The target was methylated-DNA--protein-cysteine methyltransferase from Bacillota.

Target sequence: MNKITLYYDEMESPIGTLLLLSDGEAIVRIEYGSLADLERRLSTWAKKFMGDPYFVHQPELIAPAKEELEAYFKHQKQTFTIPFKFYGTSFQQKVWQALYDRIEYKETKTYKEIAEIIGNPKAVRAVGGAVNKNPFSIVVPCHRVIGANGKLVGYNGGLDKKEYLLKHEAAN

Starting minibinder sequence: MPSKEERSKLAKELEETRKAAWDGAREMRKIVNKAEKEGKLSSSEARRMARAIQRIYSALGEIREEIAKLA

This is the structural model for those sequences.
């Protein structure tokens, strides 16, 4: 298995610590938690899709992504320009790409709508699984995917964070 | 079959060109962002271009992985 370096930094946010990972060129994950909390799970993911990782703290490489997220939380930015790459199954990447492409700031879509967008309207439960495994909190807007009747169904990191993000975007 | 040295030279040449393409995509994104800010592109035009540029970043990342296999 090829060895890879994943560069990281952490930032505080109104909804907790965010961990940011880069492959040196593009952001590859934005997760709730610290590296200490997430390292084992992230290593398993990296071995499946990238290679055998070791993690290097590199704040200067991560700073542009942190700055965009800080600006987002301050209502100074609604879109993200940082380069990123998806690593996941073909189905997961199709779902995540649809979230990024088809759900605008202040907009919501249902899981069923996402399943329809990807051309597989019967795959609503599988879409929910893929949405829950979104590698890019905030930047890929899984927080904007809602259940039928407008109910918040689930969110990696907890429903309180999803609710915060939706209210944050509605306020400005 | 090419020697290890020939493959390594090829990998370097491909990576230099790939990185130039990456830098070009970054510059294109800056132009799109500026044009939107100045009202020369609509928001929907800028978003469509930004999404296409994001796919370019992904494709160049895939090529980087293939180049790494040559060396």

All structures and binding effects described here were computed predictions, and experiments might show otherwise.

The first design changed the binder's N to I at position 33 and R to I at position 47, and ranked about level with the starting sequence, which remained the parent. Position 33, in the first helix, only grazed target T81 with either side chain. In the second helix, I47 rested against target T79 instead of forming a salt bridge with E104, suggesting that this bridge was dispensable.

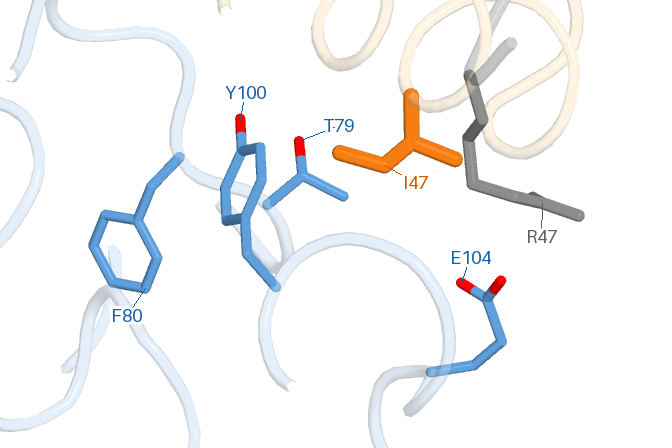
R to I at position 47, with the old side chain in gray, the new one in orange and target T79, F80, Y100 and E104 in blue. Here and below, any dashes link polar atoms that lie close in one sampled model; the description keeps to bonds found in a majority of the models.

Mutating Q to M at position 54 and Y to H at position 57 was predicted to diminish binding. In the parent, Q54 hydrogen-bonded to the backbone of target F84 and lay against F84 and Y100, while binder Y57 covered target P83. The mutant could not be placed reliably on the target, so its contacts offered no explanation.

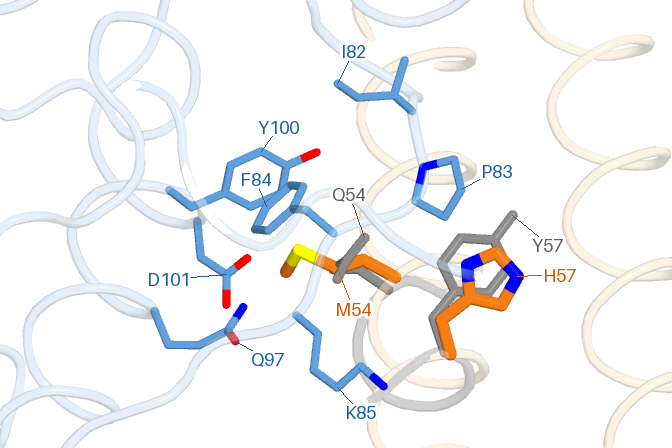
Q to M at position 54 and Y to H at position 57, near target P83, F84 and Y100.

With R to M at position 29 and Q to F at position 54, predicted binding was essentially unchanged, and the parent was kept. M29 preserved the contact with target T81. F54 gave up the backbone hydrogen bond but met target F84, Q97 and Y100, and binder G61 and E65 gained polar contacts with target K85, which may have compensated.

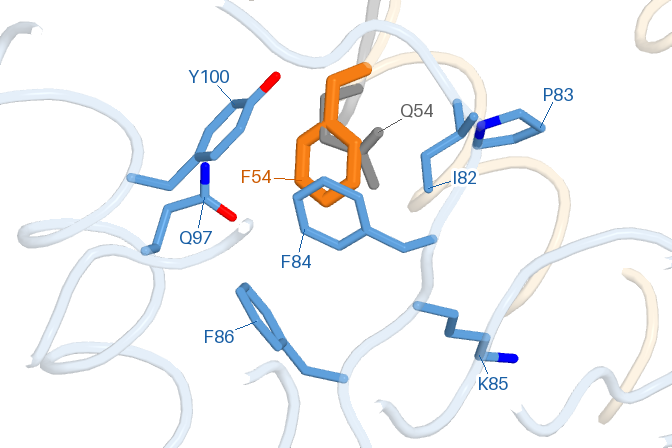
Q to F at position 54, near target F84, Q97 and Y100.

A design carrying L to M at position 14 and Y to W at position 57 ranked alongside the parent and was not retained. Position 14 made no lasting target contact in either form. W57 lay against target P83 as tyrosine had, so this proline appeared to accept either large aromatic ring.

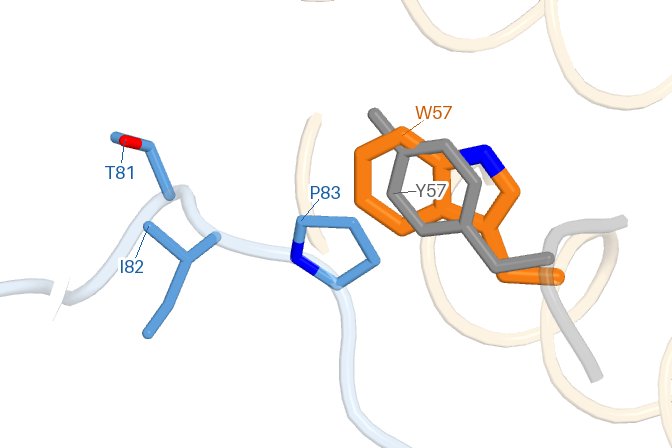
Y to W at position 57, near target T81, I82 and P83.

The mutation S to Q at position 58 was predicted to boost binding greatly, and this design became the parent. The short serine, in the second helix, had only brushed target F84 and K85. Glutamine reached target F86, rested against it and hydrogen-bonded to its backbone and to Q93. Its greater length and polar tip probably accounted for the gain.

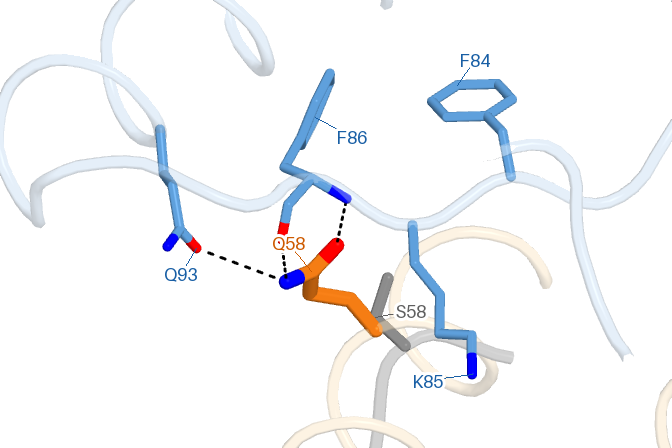
S to Q at position 58, near target F84, K85, F86 and Q93.

Changing R to K at position 18 gave a design expected to be a weaker binder than the new parent. Both side chains formed a salt bridge from the first helix to target E25, so the contacts did not explain the loss. Arginine was kept.

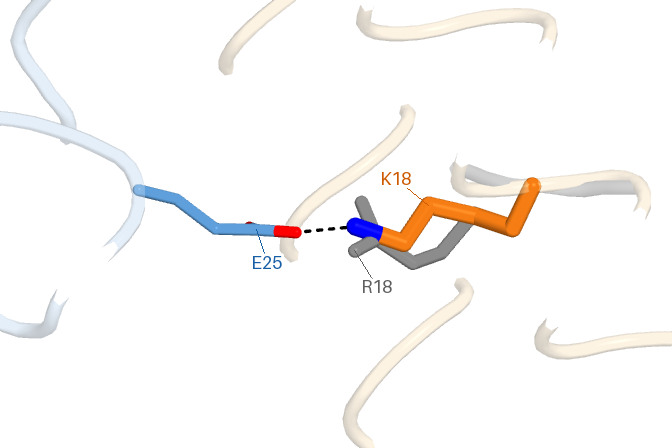
R to K at position 18, beside target E25.

The combination of R to M at position 51 and E to S at position 65 left the ranking about the same and was set aside. M51 still touched target D101 but lost the hydrogen bond to its backbone and the salt bridge to E104, while S65 fell out of contact with target Y87. Binder R47 gained hydrogen bonds to the backbone of target Y100 and D101, possibly offsetting these losses.

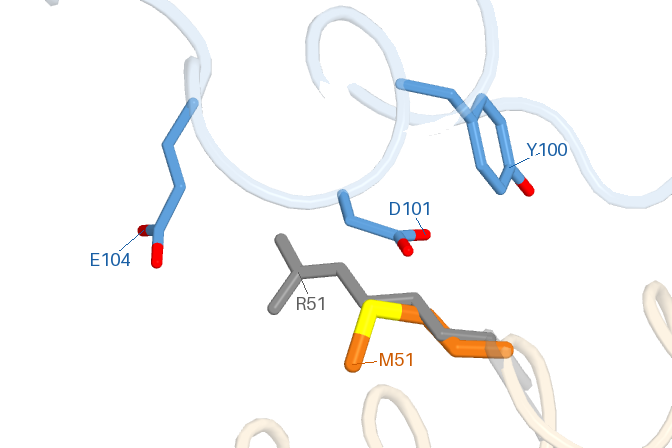
R to M at position 51, near target Y100, D101 and E104.

A design with R to K at position 51 and E to D at position 65 was predicted to bind more tightly and replaced the parent. K51 retained the polar contacts with target D101 and E104. The shorter D65 added a salt bridge to target K85 and a hydrogen bond to Y87, although neither mutation was tested alone. Binder Q58 lost its bond to target Q93, which therefore seemed inessential.

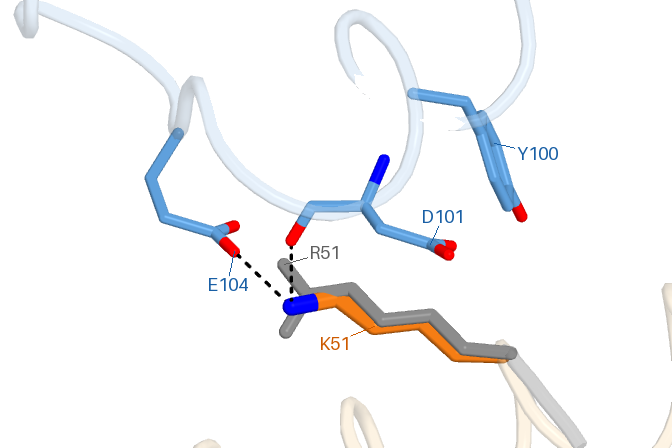
R to K at position 51, near target Y100, D101 and E104.

Introducing R to E at position 26 and E to D at position 62 produced a design that ranked higher, and both mutations were carried forward. Position 26 largely withdrew from target P83, which binder R29 now contacted, and binder N33 gained a hydrogen bond to target T81. D62 formed a salt bridge with target K85, taking over from binder D65. Either rearrangement could have contributed.

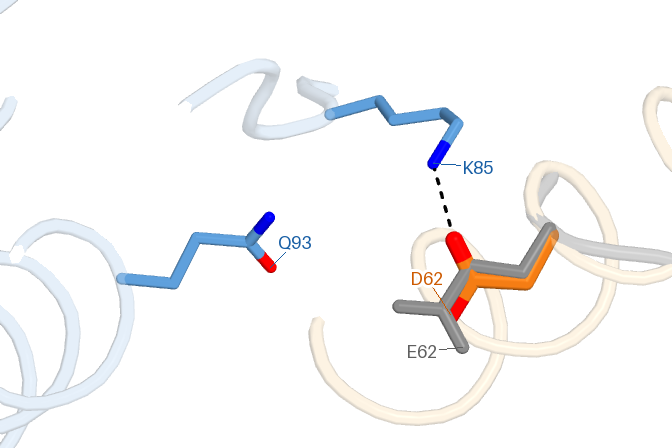
E to D at position 62, near target K85 and Q93.

Mutating E to Q at position 26 and Q to R at position 54 had little predicted effect, and the parent stood. Position 26 stayed at the fringe of target P83. R54 kept the hydrogen bond to the backbone of target F84 and also reached F86 and Q97, but the added contacts brought no evident advantage.

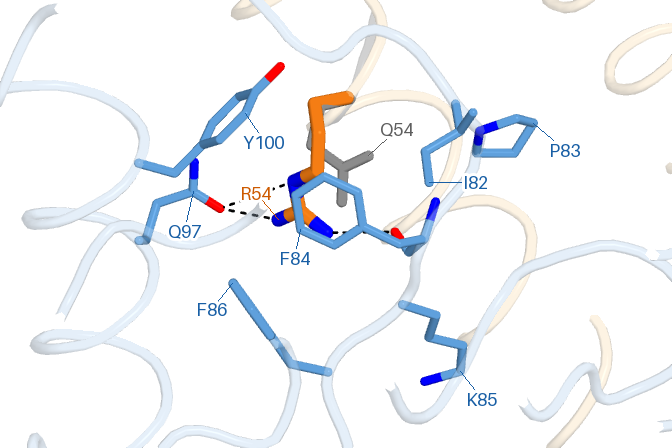
Q to R at position 54, near target F84, F86, Q97 and Y100.

The design with E to A at position 26 and R to E at position 55 was predicted to bind far more weakly. A26 lost only a marginal contact. R55, however, had formed a salt bridge with target D101, and glutamate placed a negative charge beside that acid. Binder K51 also lost its bridge to target E104. Repulsion was a plausible cause, though the mutations were not separated.

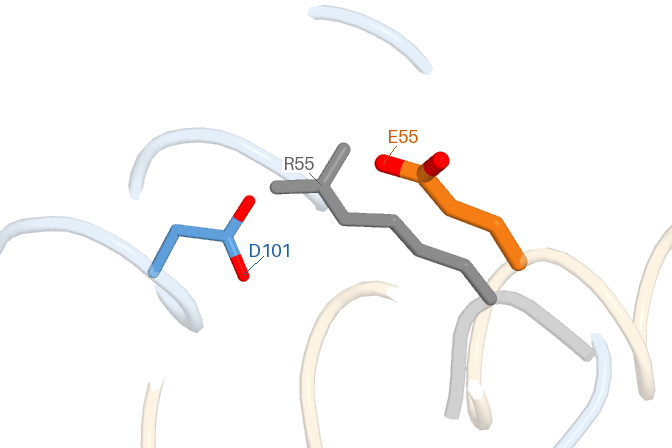
R to E at position 55, beside target D101.

Changing K to E at position 34 and E to I at position 66 gave a design that ranked on a par with the parent and was not adopted. Neither position engaged the target consistently before or after, which probably explained why even a charge reversal was tolerated.

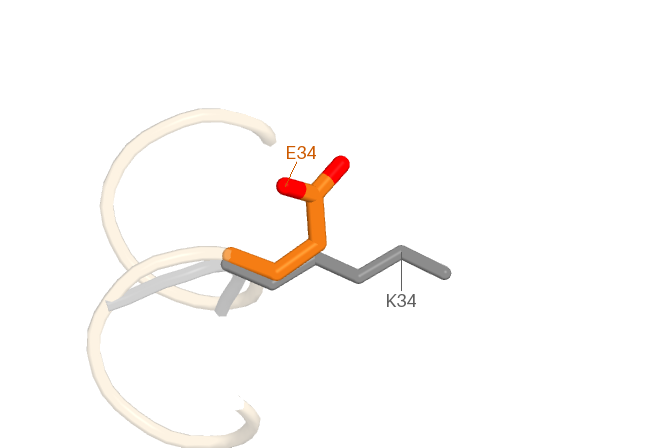
K to E at position 34, with no target residue near enough to be shown.

Together, R to L at position 55 and R to E at position 64 were predicted to diminish binding sharply. Leucine abolished the salt bridge to target D101. R64 had paired with target D23 and E25 and hydrogen-bonded to Y87, whereas E64 faced the like charge of E25, despite finding a partner in target K85. The binder shifted, and its Q58 lost the bond to the backbone of target F86. The two arginines may jointly have helped hold the second helix in place.

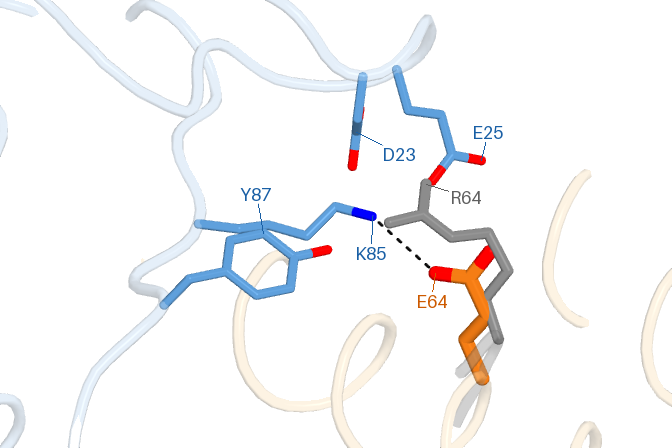
R to E at position 64, near target D23, E25, K85 and Y87.

A design combining K to R at position 51 and Q to V at position 58 ranked far lower than the parent. R51 reproduced the contacts of lysine. Valine, short and without a polar tip, lost target K85 and F86 and only skimmed F84, and the bridge from binder R55 to target D101 also disappeared. The contacts pointed toward position 58, without excluding a cost at position 51.

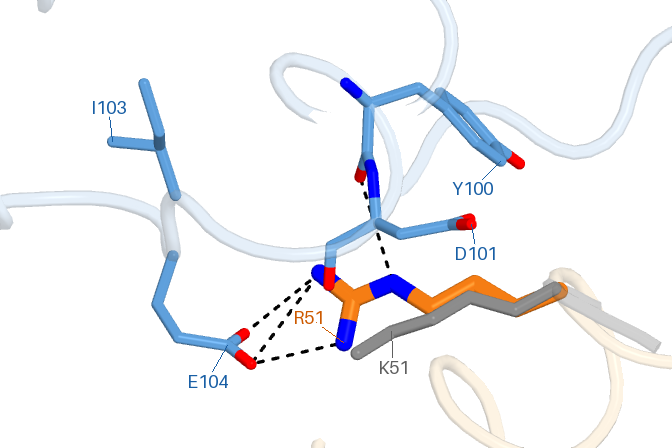
K to R at position 51, near target Y100, D101, I103 and E104.

With R to I at position 18 and Y to R at position 57, the design was expected to be a much weaker binder. I18 could not maintain the salt bridge to target E25. R57 still met target P83 and hydrogen-bonded to the backbone of T81, but binder W22 and R29 both left that proline. The lost charge pair and the poorer cover of P83 may each have mattered.

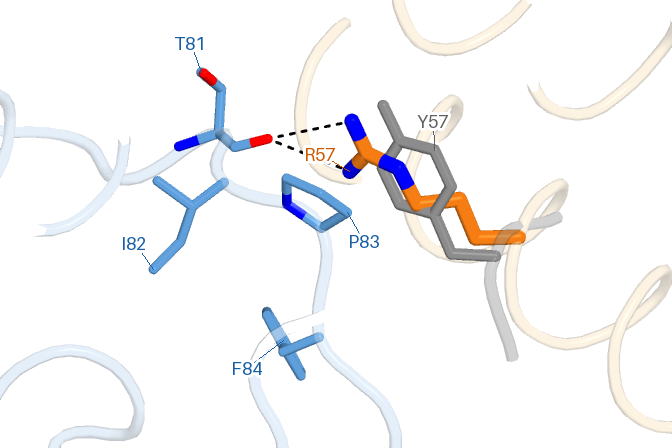
Y to R at position 57, near target T81, I82, P83 and F84.

Mutating R to E at position 47 and Q to M at position 58 gave a design predicted to bind much more weakly. E47 kept contact with target T79 but lost the bond to the Y100 backbone, and neither it nor binder K51 bridged to target E104. M58 lay against target F84 and F86 without glutamine's hydrogen bond. Nonpolar contact apparently could not make up for these combined polar losses.

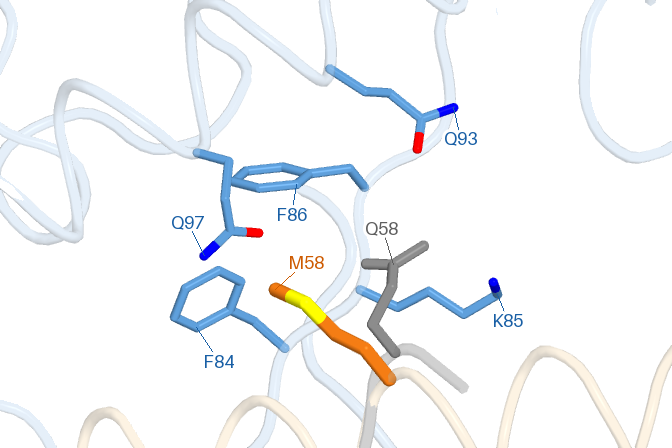
Q to M at position 58, near target F84, K85 and F86.

The mutation D to W at position 62 ranked lower than the parent. The bulky ring made only glancing contact with target K85 and Q93 in place of aspartate's salt bridge. Binder D65 resumed pairing with K85, but both it and binder R64 lost their hydrogen bonds to target Y87, suggesting that a small acid at position 62 better supported this polar network.

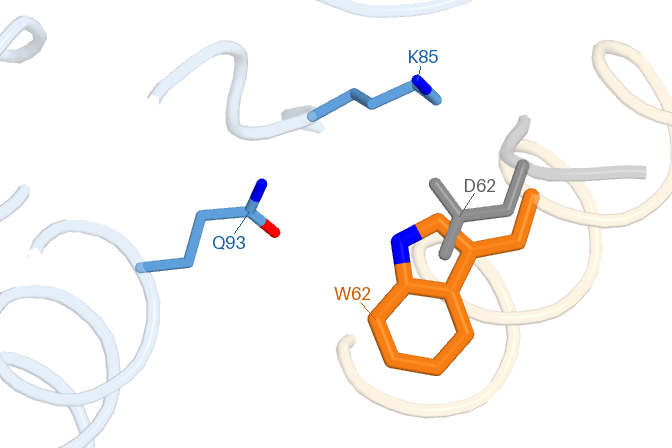
D to W at position 62, near target K85 and Q93.

The best design overall was the ninth, which ranked far higher than the start and had a confidently predicted interface. It carried R to E at position 26, R to K at position 51, S to Q at position 58, and E to D at positions 62 and 65.

Final sequence: MPSKEERSKLAKELEETRKAAWDGAEEMRKIVNKAEKEGKLSSSEARRMAKAIQRIYQALGDIRDEIAKLA

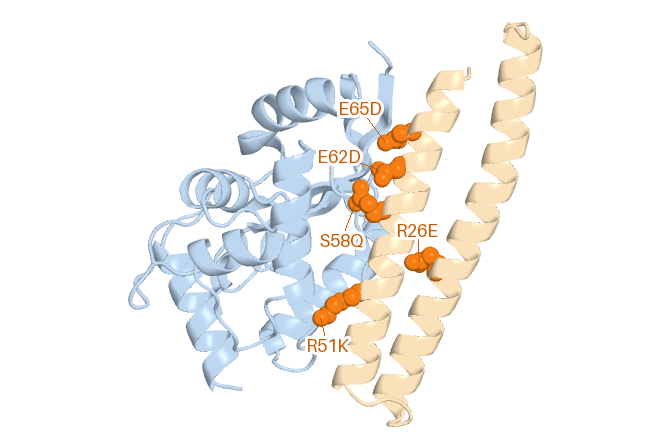
The final complex, with the target in pale blue, the binder in pale orange and side chains that differ from the start as orange spheres.

Overall, the predictions favored a binder that followed the target loop from T79 to Y87 and hydrogen-bonded to its backbone. The clearest preference was for glutamine at binder position 58, long and polar enough to bond to target F86. Binder W22, Y57 and R29 covered target P83, with tryptophan also tolerated at position 57. Position 54 accommodated glutamine, phenylalanine or arginine against target F84 and Y100.

Around this center, the predictions favored complementary charge: binder R18 and R64 toward the target's acidic D23 and E25 patch, with arginine preferred to lysine at position 18, and binder K51 and R55 toward target E104 and D101. Aspartates at positions 62 and 65 suited target K85 and Y87, while positions 47 and 51 could each lose their charge at little apparent cost. The changes to avoid, mostly inferred from paired mutations, were acids facing the target's acidic patches at positions 47, 55 or 64, loss of R18 or Q58, histidine or arginine at position 57, and tryptophan at position 62.